Reading a minibinder interface on ribosomal protein bL9

The starting design is a helical minibinder of 64 residues, set against the large ribosomal subunit protein bL9 from Planctomycetota. All structures and binding effects here are computed, not measured, and may be mistaken.

Target: MKVILRESVEKLGRRGEVVAVAGGYARNYLIPQGFAAAATKENIRRVESEKKAYLAREAKRIEECQEIAAAIEKSQVSITMKVGPDGQMFGSVTARMIADALAEDGIKLETKMVRLDDPIKDLGVFPVRVHLHPEVDATAKVWVVEEKARE

Starting design: SRRDIRRLYELARRFMEAVRRGNVREIRRYYREFLNLLARTARPSEELMRLAWEMQEIMRRLKQ

The two are predicted to dock like this:
């Protein structure tokens, strides 16, 4: 029996492919679950249209994330921290602090998107990965600097 | 600005001199001043960024 796949099915094919399968498998599983439809001209046309619409939405989402990634790459995010007499930083810089600093620059992110293995405990410039989408990452350059009111 | 760029290089020079003299207080002072100014500098050159990371590595070793 020929069916058009409405979703990617492991070991069978990808969305929009026409495949030949056992009739019982099609009638008792693939079609009832919405994973496939009978390979009629109408169903083929409908599945192809649905696939095109899905791919267009995914492409747009990726483009939006890439624009955000570009903004992050251009940004200079500064976080001021207090230091003690020996130059030791009081406290540490967390993923939330980085997300908040980016938000002040107009780049709104969820804290979980900021991938920081350990809080930053030193002054300096640190590359911090930001995970925007499974296919889109960016690197934020985070300046951790001393608060200016210090002697 | 061009003035800020000149000052960044001056701070880096003073940092390296302090390292040669082993003056830990001056090393820390010039590093902190350099970072503060660099953070306010729009689109620092690759040369300035490489210099910043070199100074940061020195600070890391000094801590040990």
């Amino acid at each position: 029996m020929k069916v058009i796949l409405r979703e990617s099915v492991e070991k069978l094919g990808r969305r929009g492919e026409v495949v030949a399968v056992a009739g019982g498998y099609a009638r008792n599983y693939l079609i009832p679950q919405g994973f496939a439809a009978a390979a009629t001209k109408e169903n083929i046309r409908r599945v192809e249209s649905e696939k095109k619409a899905y791919l267009a939405r995914e492409a747009k989402r990726i483009e939006e994330c890439q624009e955000i990634a570009a903004a992050i790459e251009k940004s200079q995010v500064s976080i001021t921290m207090k230091v003690g007499p020996d130059g030791q930083m009081f406290g540490s810089v967390t993923a939330r602090m980085i997300a908040d600093a980016l938000a002040e620059d107009g780049i709104k992110l969820e804290t979980k998107m900021v991938r920081l293995d350990d809080p930053i405990k030193d002054l300096g410039v640190f590359p911090v990965r930001v995970h925007l989408h499974p296919e889109v990452d960016a690197t934020a350059k985070v300046w951790v600097v001393e608060e200016k009111a210090r002697e | 600005s061009r003035r800020d760029i000149r000052r960044l290089y001056e701070l880096a020079r003073r940092f390296m001199e302090a390292v040669r003299r082993g003056n830990v207080r001056e090393i820390r002072r010039y590093y902190r001043e350099f970072l503060n100014l660099l953070a306010r500098t729009a689109r620092p050159s690759e040369e300035l960024m490489r210099l910043a990371w070199e100074m940061q590595e020195i600070m890391r070793r000094l801590k040990q």

Every target residue we discuss is numbered 76 or higher, so lower numbers belong to the binder. The binder lays helices 2 and 3 against two target strands, G124 to F126 and W143 to E146, and the nearby loops. On helix 2, Y31 hydrogen-bonds to the backbone of L123, R32 forms a salt bridge with E146, L35 rests on L123 and G124, and A39 meets W143. The loop between the helices reaches Q76. On helix 3, M49 lies against W143, Q56 hydrogen-bonds to the backbone of V125, and K63 pairs with D122.

Each round makes one or more swaps in the running best and is compared with it.

Round 1 makes the swap A52L on helix 3, where the alanine has no lasting contact with the target. Computed binding goes up. The leucine reaches V125, and L35 now also touches W143 and V145, although N36 loses its packing on V145. The larger nonpolar side chain probably fills space that alanine leaves open. A52L joins the running best.

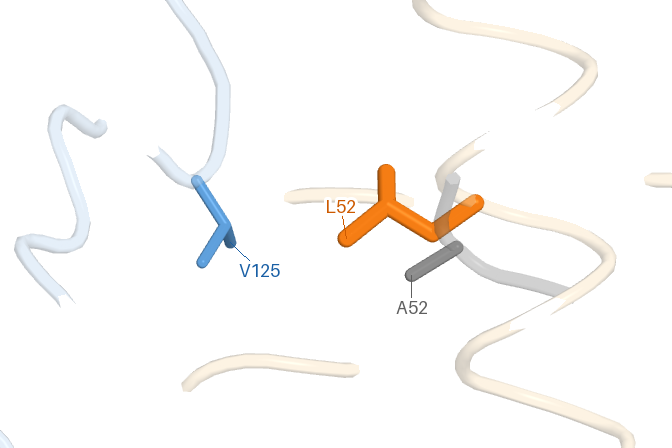
A52L beside target V125, with the old side chain in gray, the new one in orange and target residues in blue. The close-ups each come from a single predicted structure, whose polar contacts are dashed; the text follows the consensus of the predictions, so the two can differ.

Round 2 tries N36T on helix 2, replacing an asparagine that hydrogen-bonds to E146. Computed binding holds about level. The threonine gives up that bond and leans on K148, which may be an even trade. The running best keeps N36.

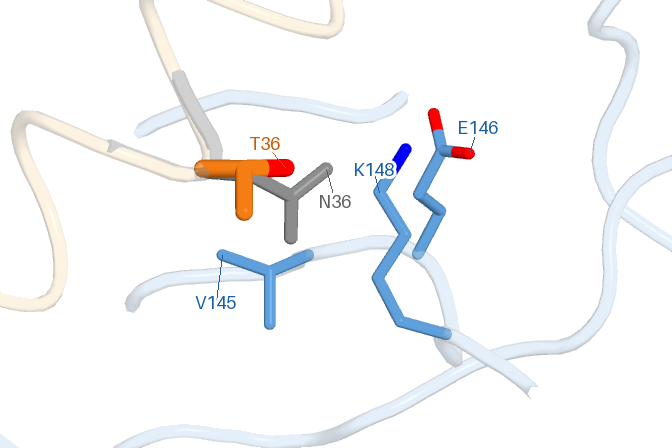
N36T with target residues V145, E146 and K148.

Round 3 combines N36T with T41M and P44K in the loop and E46D on helix 3. N36 has its bond to E146, P44 grazes W143, and neither T41 nor E46 holds a steady contact. With this set, computed binding goes up. K44 hydrogen-bonds to Q76 and lies against W143, while T36 only brushes V145 and E146, and M41 and D46 make no lasting contact. Lysine offers both a hydrocarbon stem for the ring and a polar tip for the glutamine, a plausible source of the gain, but its share is not isolated. All four swaps are carried forward.

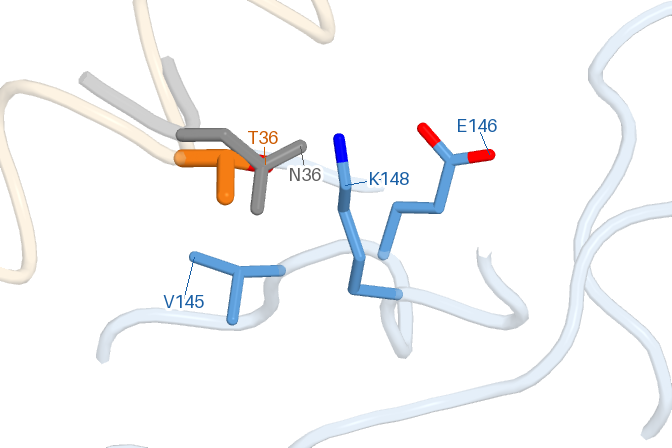
N36T near target V145, E146 and K148.

Round 4 brings W53M, at a helix 3 tryptophan with no steady hold on the target. Again computed binding goes up. The methionine just reaches V125, and Q56 gains packing against G124. A slimmer, more flexible side chain may let the helix settle against the strand. W53M enters the running best.

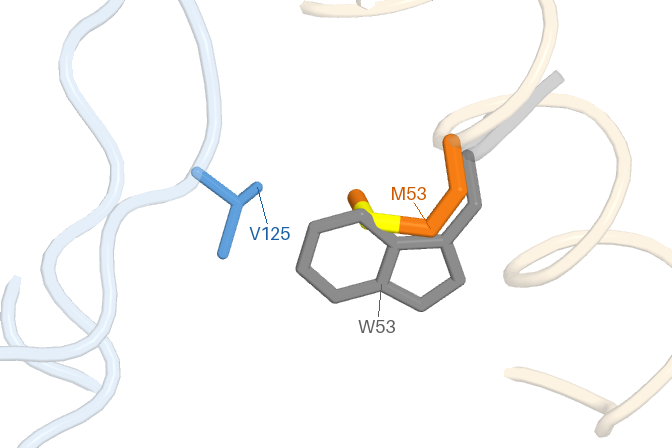
W53M next to target V125.

In round 5 the swap is Q56L. The glutamine sits against G124 and hydrogen-bonds to the V125 backbone. Computed binding goes down sharply, and the binder no longer has a reliable placement. Leucine cannot make the hydrogen bond, and its branched end may also fit poorly so close to the strand. Q56 stays.

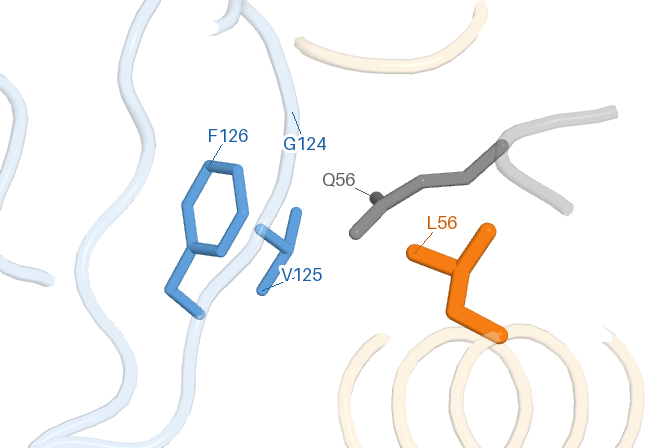
Q56L overlaid on the earlier design's pose, with target G124, V125 and F126.

Round 6 tests R40Y on helix 2, where the arginine lies close to the like charge of K148. The result is that computed binding goes down a long way, with no trustworthy model of the complex. Removing a repulsion would be expected to help, so the contacts do not explain this loss. R40 remains.

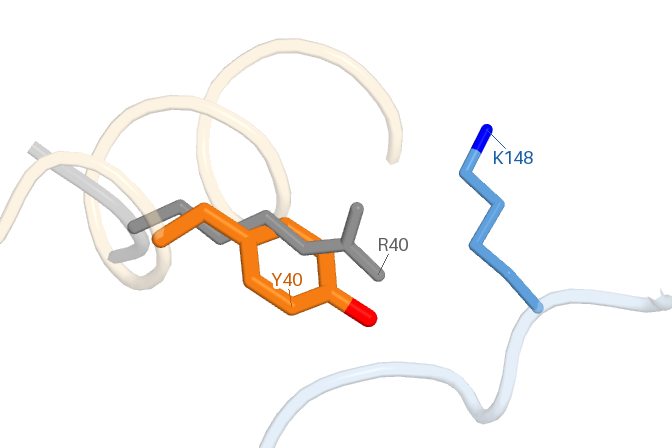
R40Y and target K148.

Round 7 groups T36I, L38F, R40M and L52E. In the running best, T36 skims V145 and E146, R40 is near K148, and both L38 and L52 rest on W143. Computed binding goes down steeply, leaving the docking uncertain. A charged glutamate and a bulkier phenylalanine could each upset the nonpolar packing around W143, though any of the four swaps may contribute. None is kept.

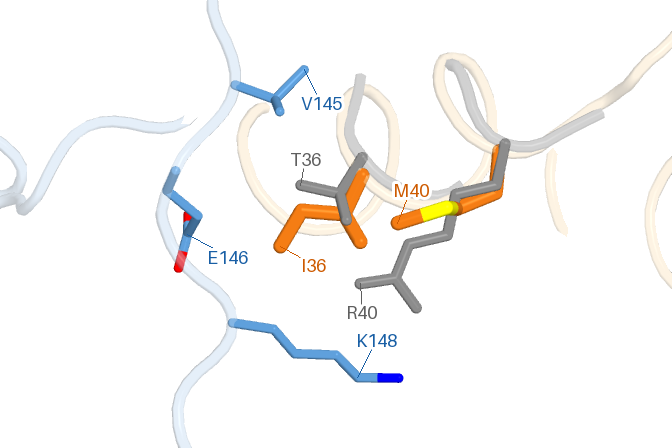
R40M and T36I overlaid on the earlier design's pose, with target V145, E146 and K148.

Round 8 applies R28Y, Y31V, A39W and L52V. R28 lightly touches D86, Y31 packs and hydrogen-bonds at L123, A39 bonds to Q76 through its backbone, and A39 and L52 both meet W143. Here computed binding goes down heavily, and no convincing arrangement emerges. Valine cannot supply tyrosine's hydroxyl, and tryptophan may be too large for the space alanine occupies. The set is dropped.

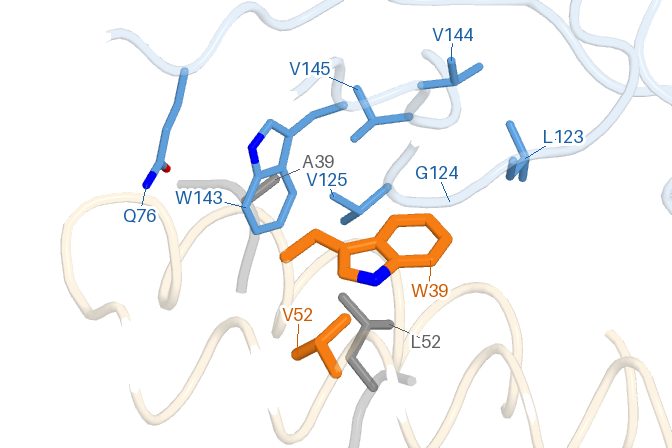
A39W and L52V among target residues including Q76, V125 and W143.

The swaps in round 9 are R28K, R32W, K44D and M49N. R28 grazes D86, R32 lies on G87 and L123 and pairs with E146, K44 bonds to Q76, and K44 and M49 flank W143. Computed binding goes down by a wide margin, without a dependable bound structure. Tryptophan cannot form the salt bridge, and short polar side chains offer W143 little cover, so there are several possible causes. The running best stands.

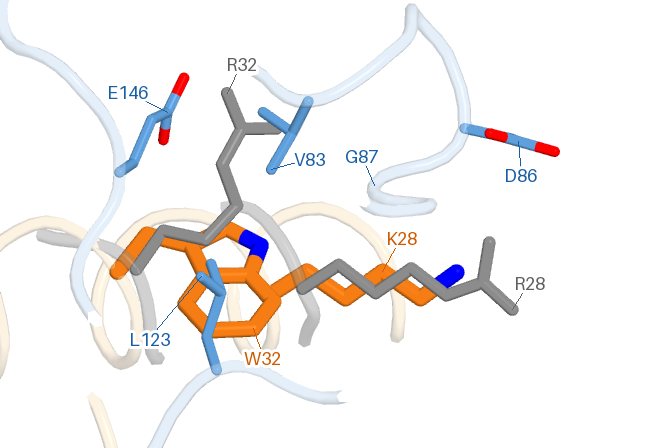
R32W and R28K with target residues including D86, L123 and E146.

Round 10 changes helix 2 with Y31M, L35W, L38T and A39D. Y31 holds L123, L35 spans L123, G124, W143 and V145, and L38 and A39 lie on W143, with A39 also bonded to Q76. For this variant computed binding goes down severely, and its position on the target is unresolved. Added bulk at the center and polar groups beside the tryptophan may both be to blame. These swaps are discarded.

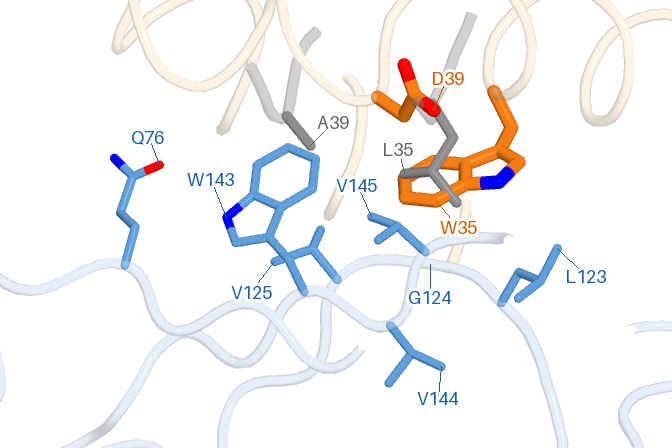
L35W and A39D facing target residues including L123, W143 and V145.

Round 11 tries R40D, reversing the charge of the arginine near K148. Computed binding goes down sharply, and no credible complex forms in the model. Aspartate could in principle attract K148, so simple charge pairing is a poor guide here. The arginine may matter to the binder's own helix or overall charge. It is retained.

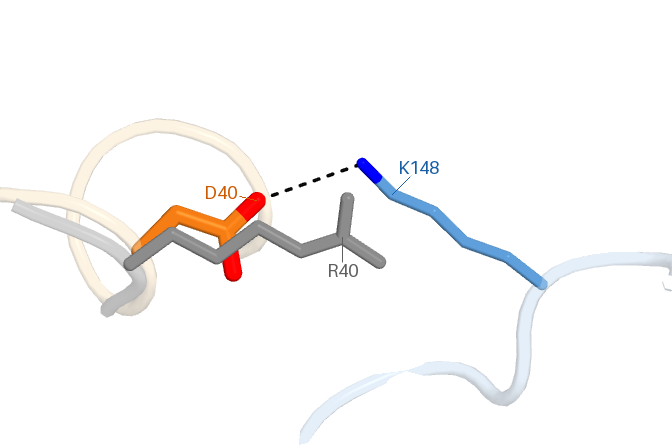
R40D near target K148.

Round 12 introduces Y31F, L38Y, A39K and M49L. Y31 bonds to and packs on L123, the other three touch W143, and the A39 backbone bonds to Q76. Computed binding goes down a great deal. F31, lacking the hydroxyl, only skims L123 and G124. Y38 still meets W143 and K39 reaches W143 and V145, but L49 loses steady contact, and the bonds from positions 39 and 44 to Q76 disappear. The new packing apparently cannot repay those losses, and the set is left behind.

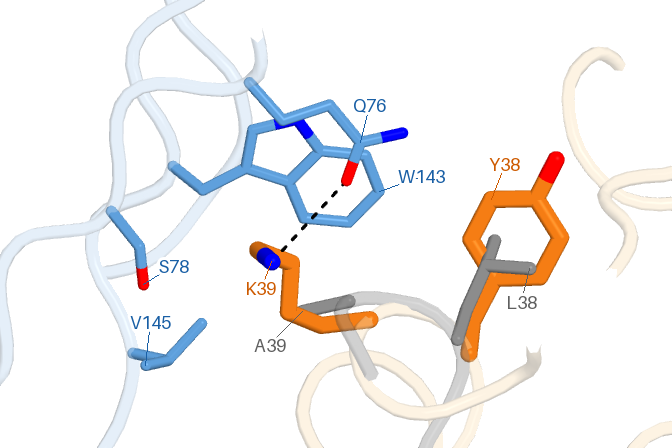
A39K and L38Y with target Q76, S78, W143 and V145.

Round 13 makes the swap Q56M, at the glutamine that touches G124 and bonds to the V125 backbone. Computed binding is essentially unchanged. Methionine lies along G124, V125 and F126, and this broader packing seems to offset the missing bond. Since leucine fares so much worse, a long, unbranched shape may matter more here than the hydrogen bond. The running best keeps Q56.

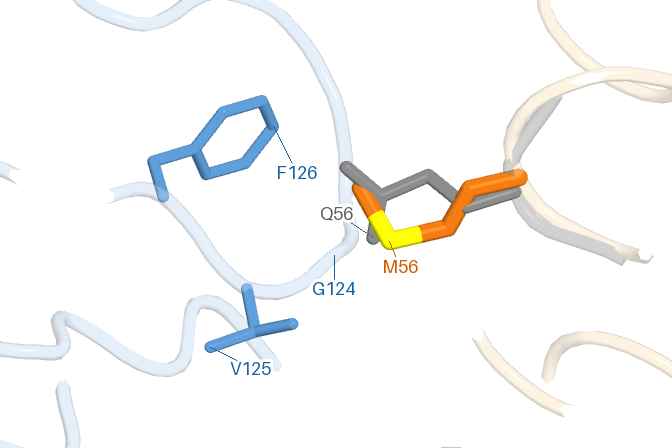
Q56M along target G124, V125 and F126.

Round 14 joins Y31H, R32A, L35M and K44S. The old residues supply the bond to L123, the salt bridge to E146, the packing across both strands and the link to Q76 and W143, respectively. Computed binding goes down steeply, with no settled placement. Alanine and serine are probably too short to reach the former partners, but the four effects cannot be separated. Nothing carries forward.

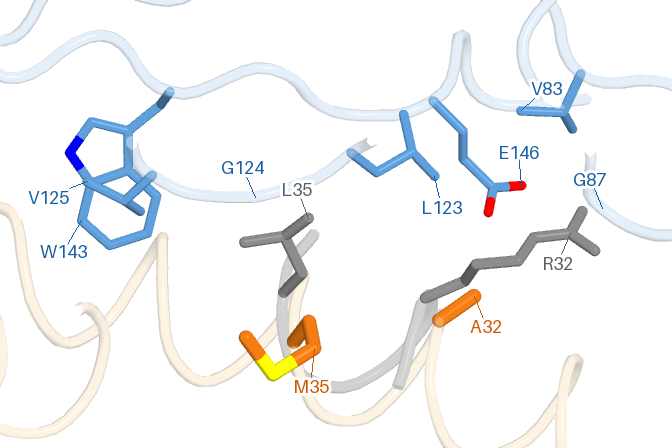
L35M and R32A overlaid on the earlier design's pose, with target residues including L123, W143 and E146.

Round 15 tests L35F alone, at the leucine touching L123, G124, W143 and V145. Computed binding goes down drastically, and the modelled complex becomes unreliable. Both side chains are nonpolar, which points to shape: a rigid ring probably does not fit where leucine does. L35 stays.

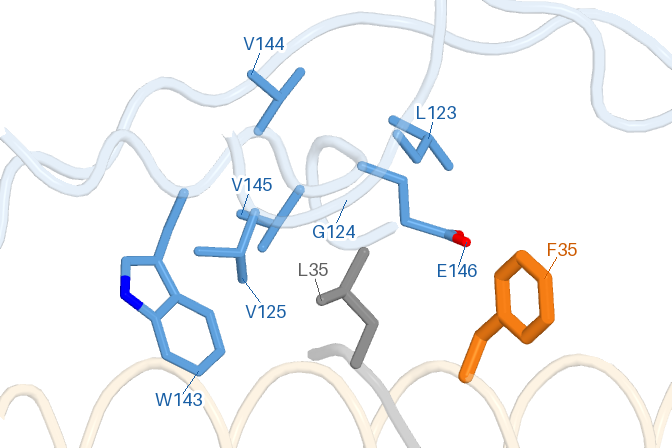
L35F among target residues including L123, G124, W143 and V145.

Round 16 takes L38I, K44E, L52H and K63F together. L38, K44 and L52 surround W143, K44 also bonds to Q76, and K63 forms its salt bridge with D122. Once more computed binding goes down a long way, and the docking is in doubt. Phenylalanine cannot pair with D122, and the other swaps may disturb the fit around the tryptophan. The running best is unaltered.

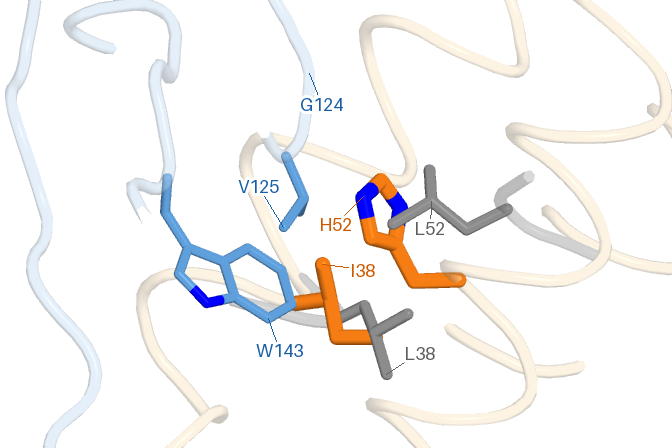
L52H and L38I with target G124, V125 and W143.

Round 17 tries R40K, again at the arginine near K148. Computed binding stays about where it is. The lysine makes no steady target contact. Set beside tyrosine and aspartate, it suggests that a long, positive side chain suits this position for reasons the contacts do not show. R40 is kept.

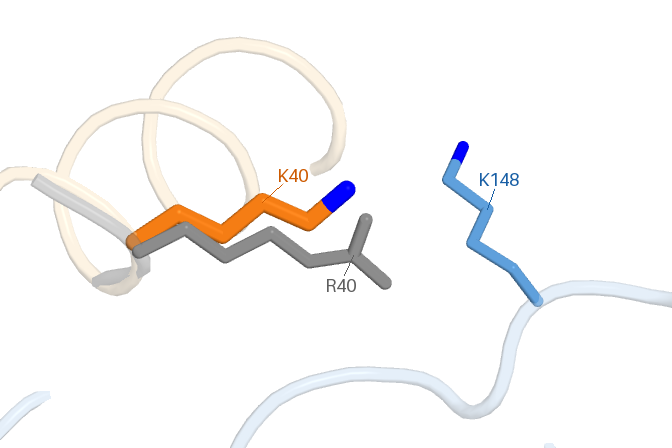
R40K beside target K148.

Round 18 combines Y31R, L35F, R40G and K63M. Y31 bonds to L123, L35 bridges the strands, R40 neighbors K148, and K63 pairs with D122. Computed binding goes down greatly, and no clear binding arrangement is found. L35F does comparable harm alone, so the result says little about the other three swaps. The set is not adopted.

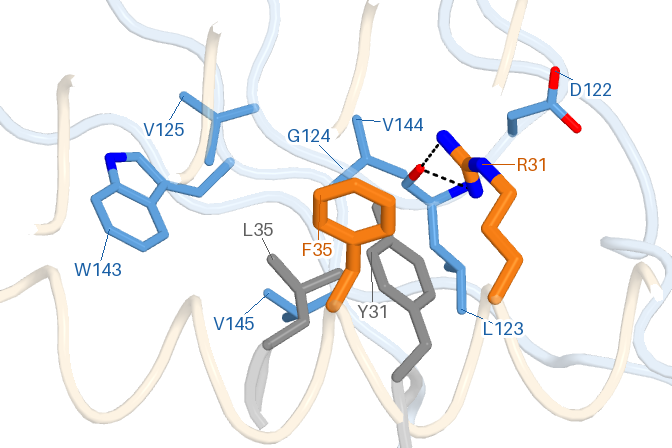
L35F and Y31R with target residues including D122, L123 and W143.

The best design overall is the one from round 4, carrying N36T, T41M, P44K, E46D, A52L and W53M. Its predicted binding is far better than that of the start, and its interface is modelled with confidence.

Final design: SRRDIRRLYELARRFMEAVRRGNVREIRRYYREFLTLLARMARKSDELMRLLMEMQEIMRRLKQ

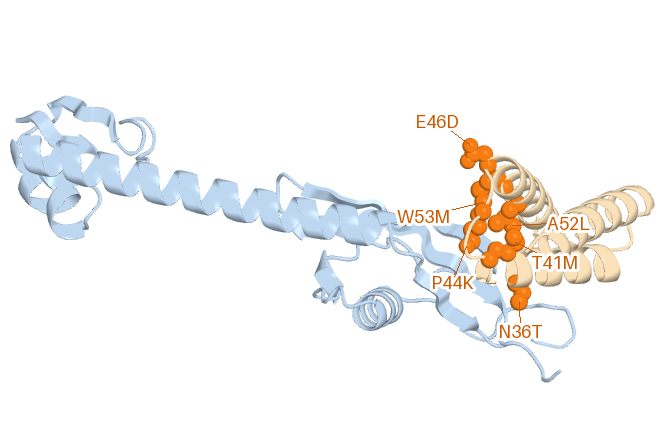
The whole final complex, with the target in pale blue, the binder in pale orange and side chains that differ from the start as orange spheres.

For this target, the predictions favor a close nonpolar fit over the two strands. Leucine at binder position 35 spans them, while L38, a small A39, the stem of K44, M49 and L52 gather around W143. Leucine is favored over alanine at 52, and methionine over tryptophan at 53. Position 56 takes a long, unbranched side chain, glutamine or methionine, along G124 and V125.

Polar contacts ring this core: Y31 to the L123 backbone, R32 to E146, K44 and the A39 backbone to Q76, and K63 to D122. These residues change only in groups, so their individual worth is less certain. Position 36 accepts asparagine or threonine, and position 40 favors arginine or lysine despite the nearby K148.

The predictions argue most directly against phenylalanine at 35, leucine at 56, and tyrosine or aspartate at 40. More tentatively, they disfavor crowding W143 with large rings, placing acidic or short polar side chains against it, and giving up the surrounding salt bridges and hydrogen bonds.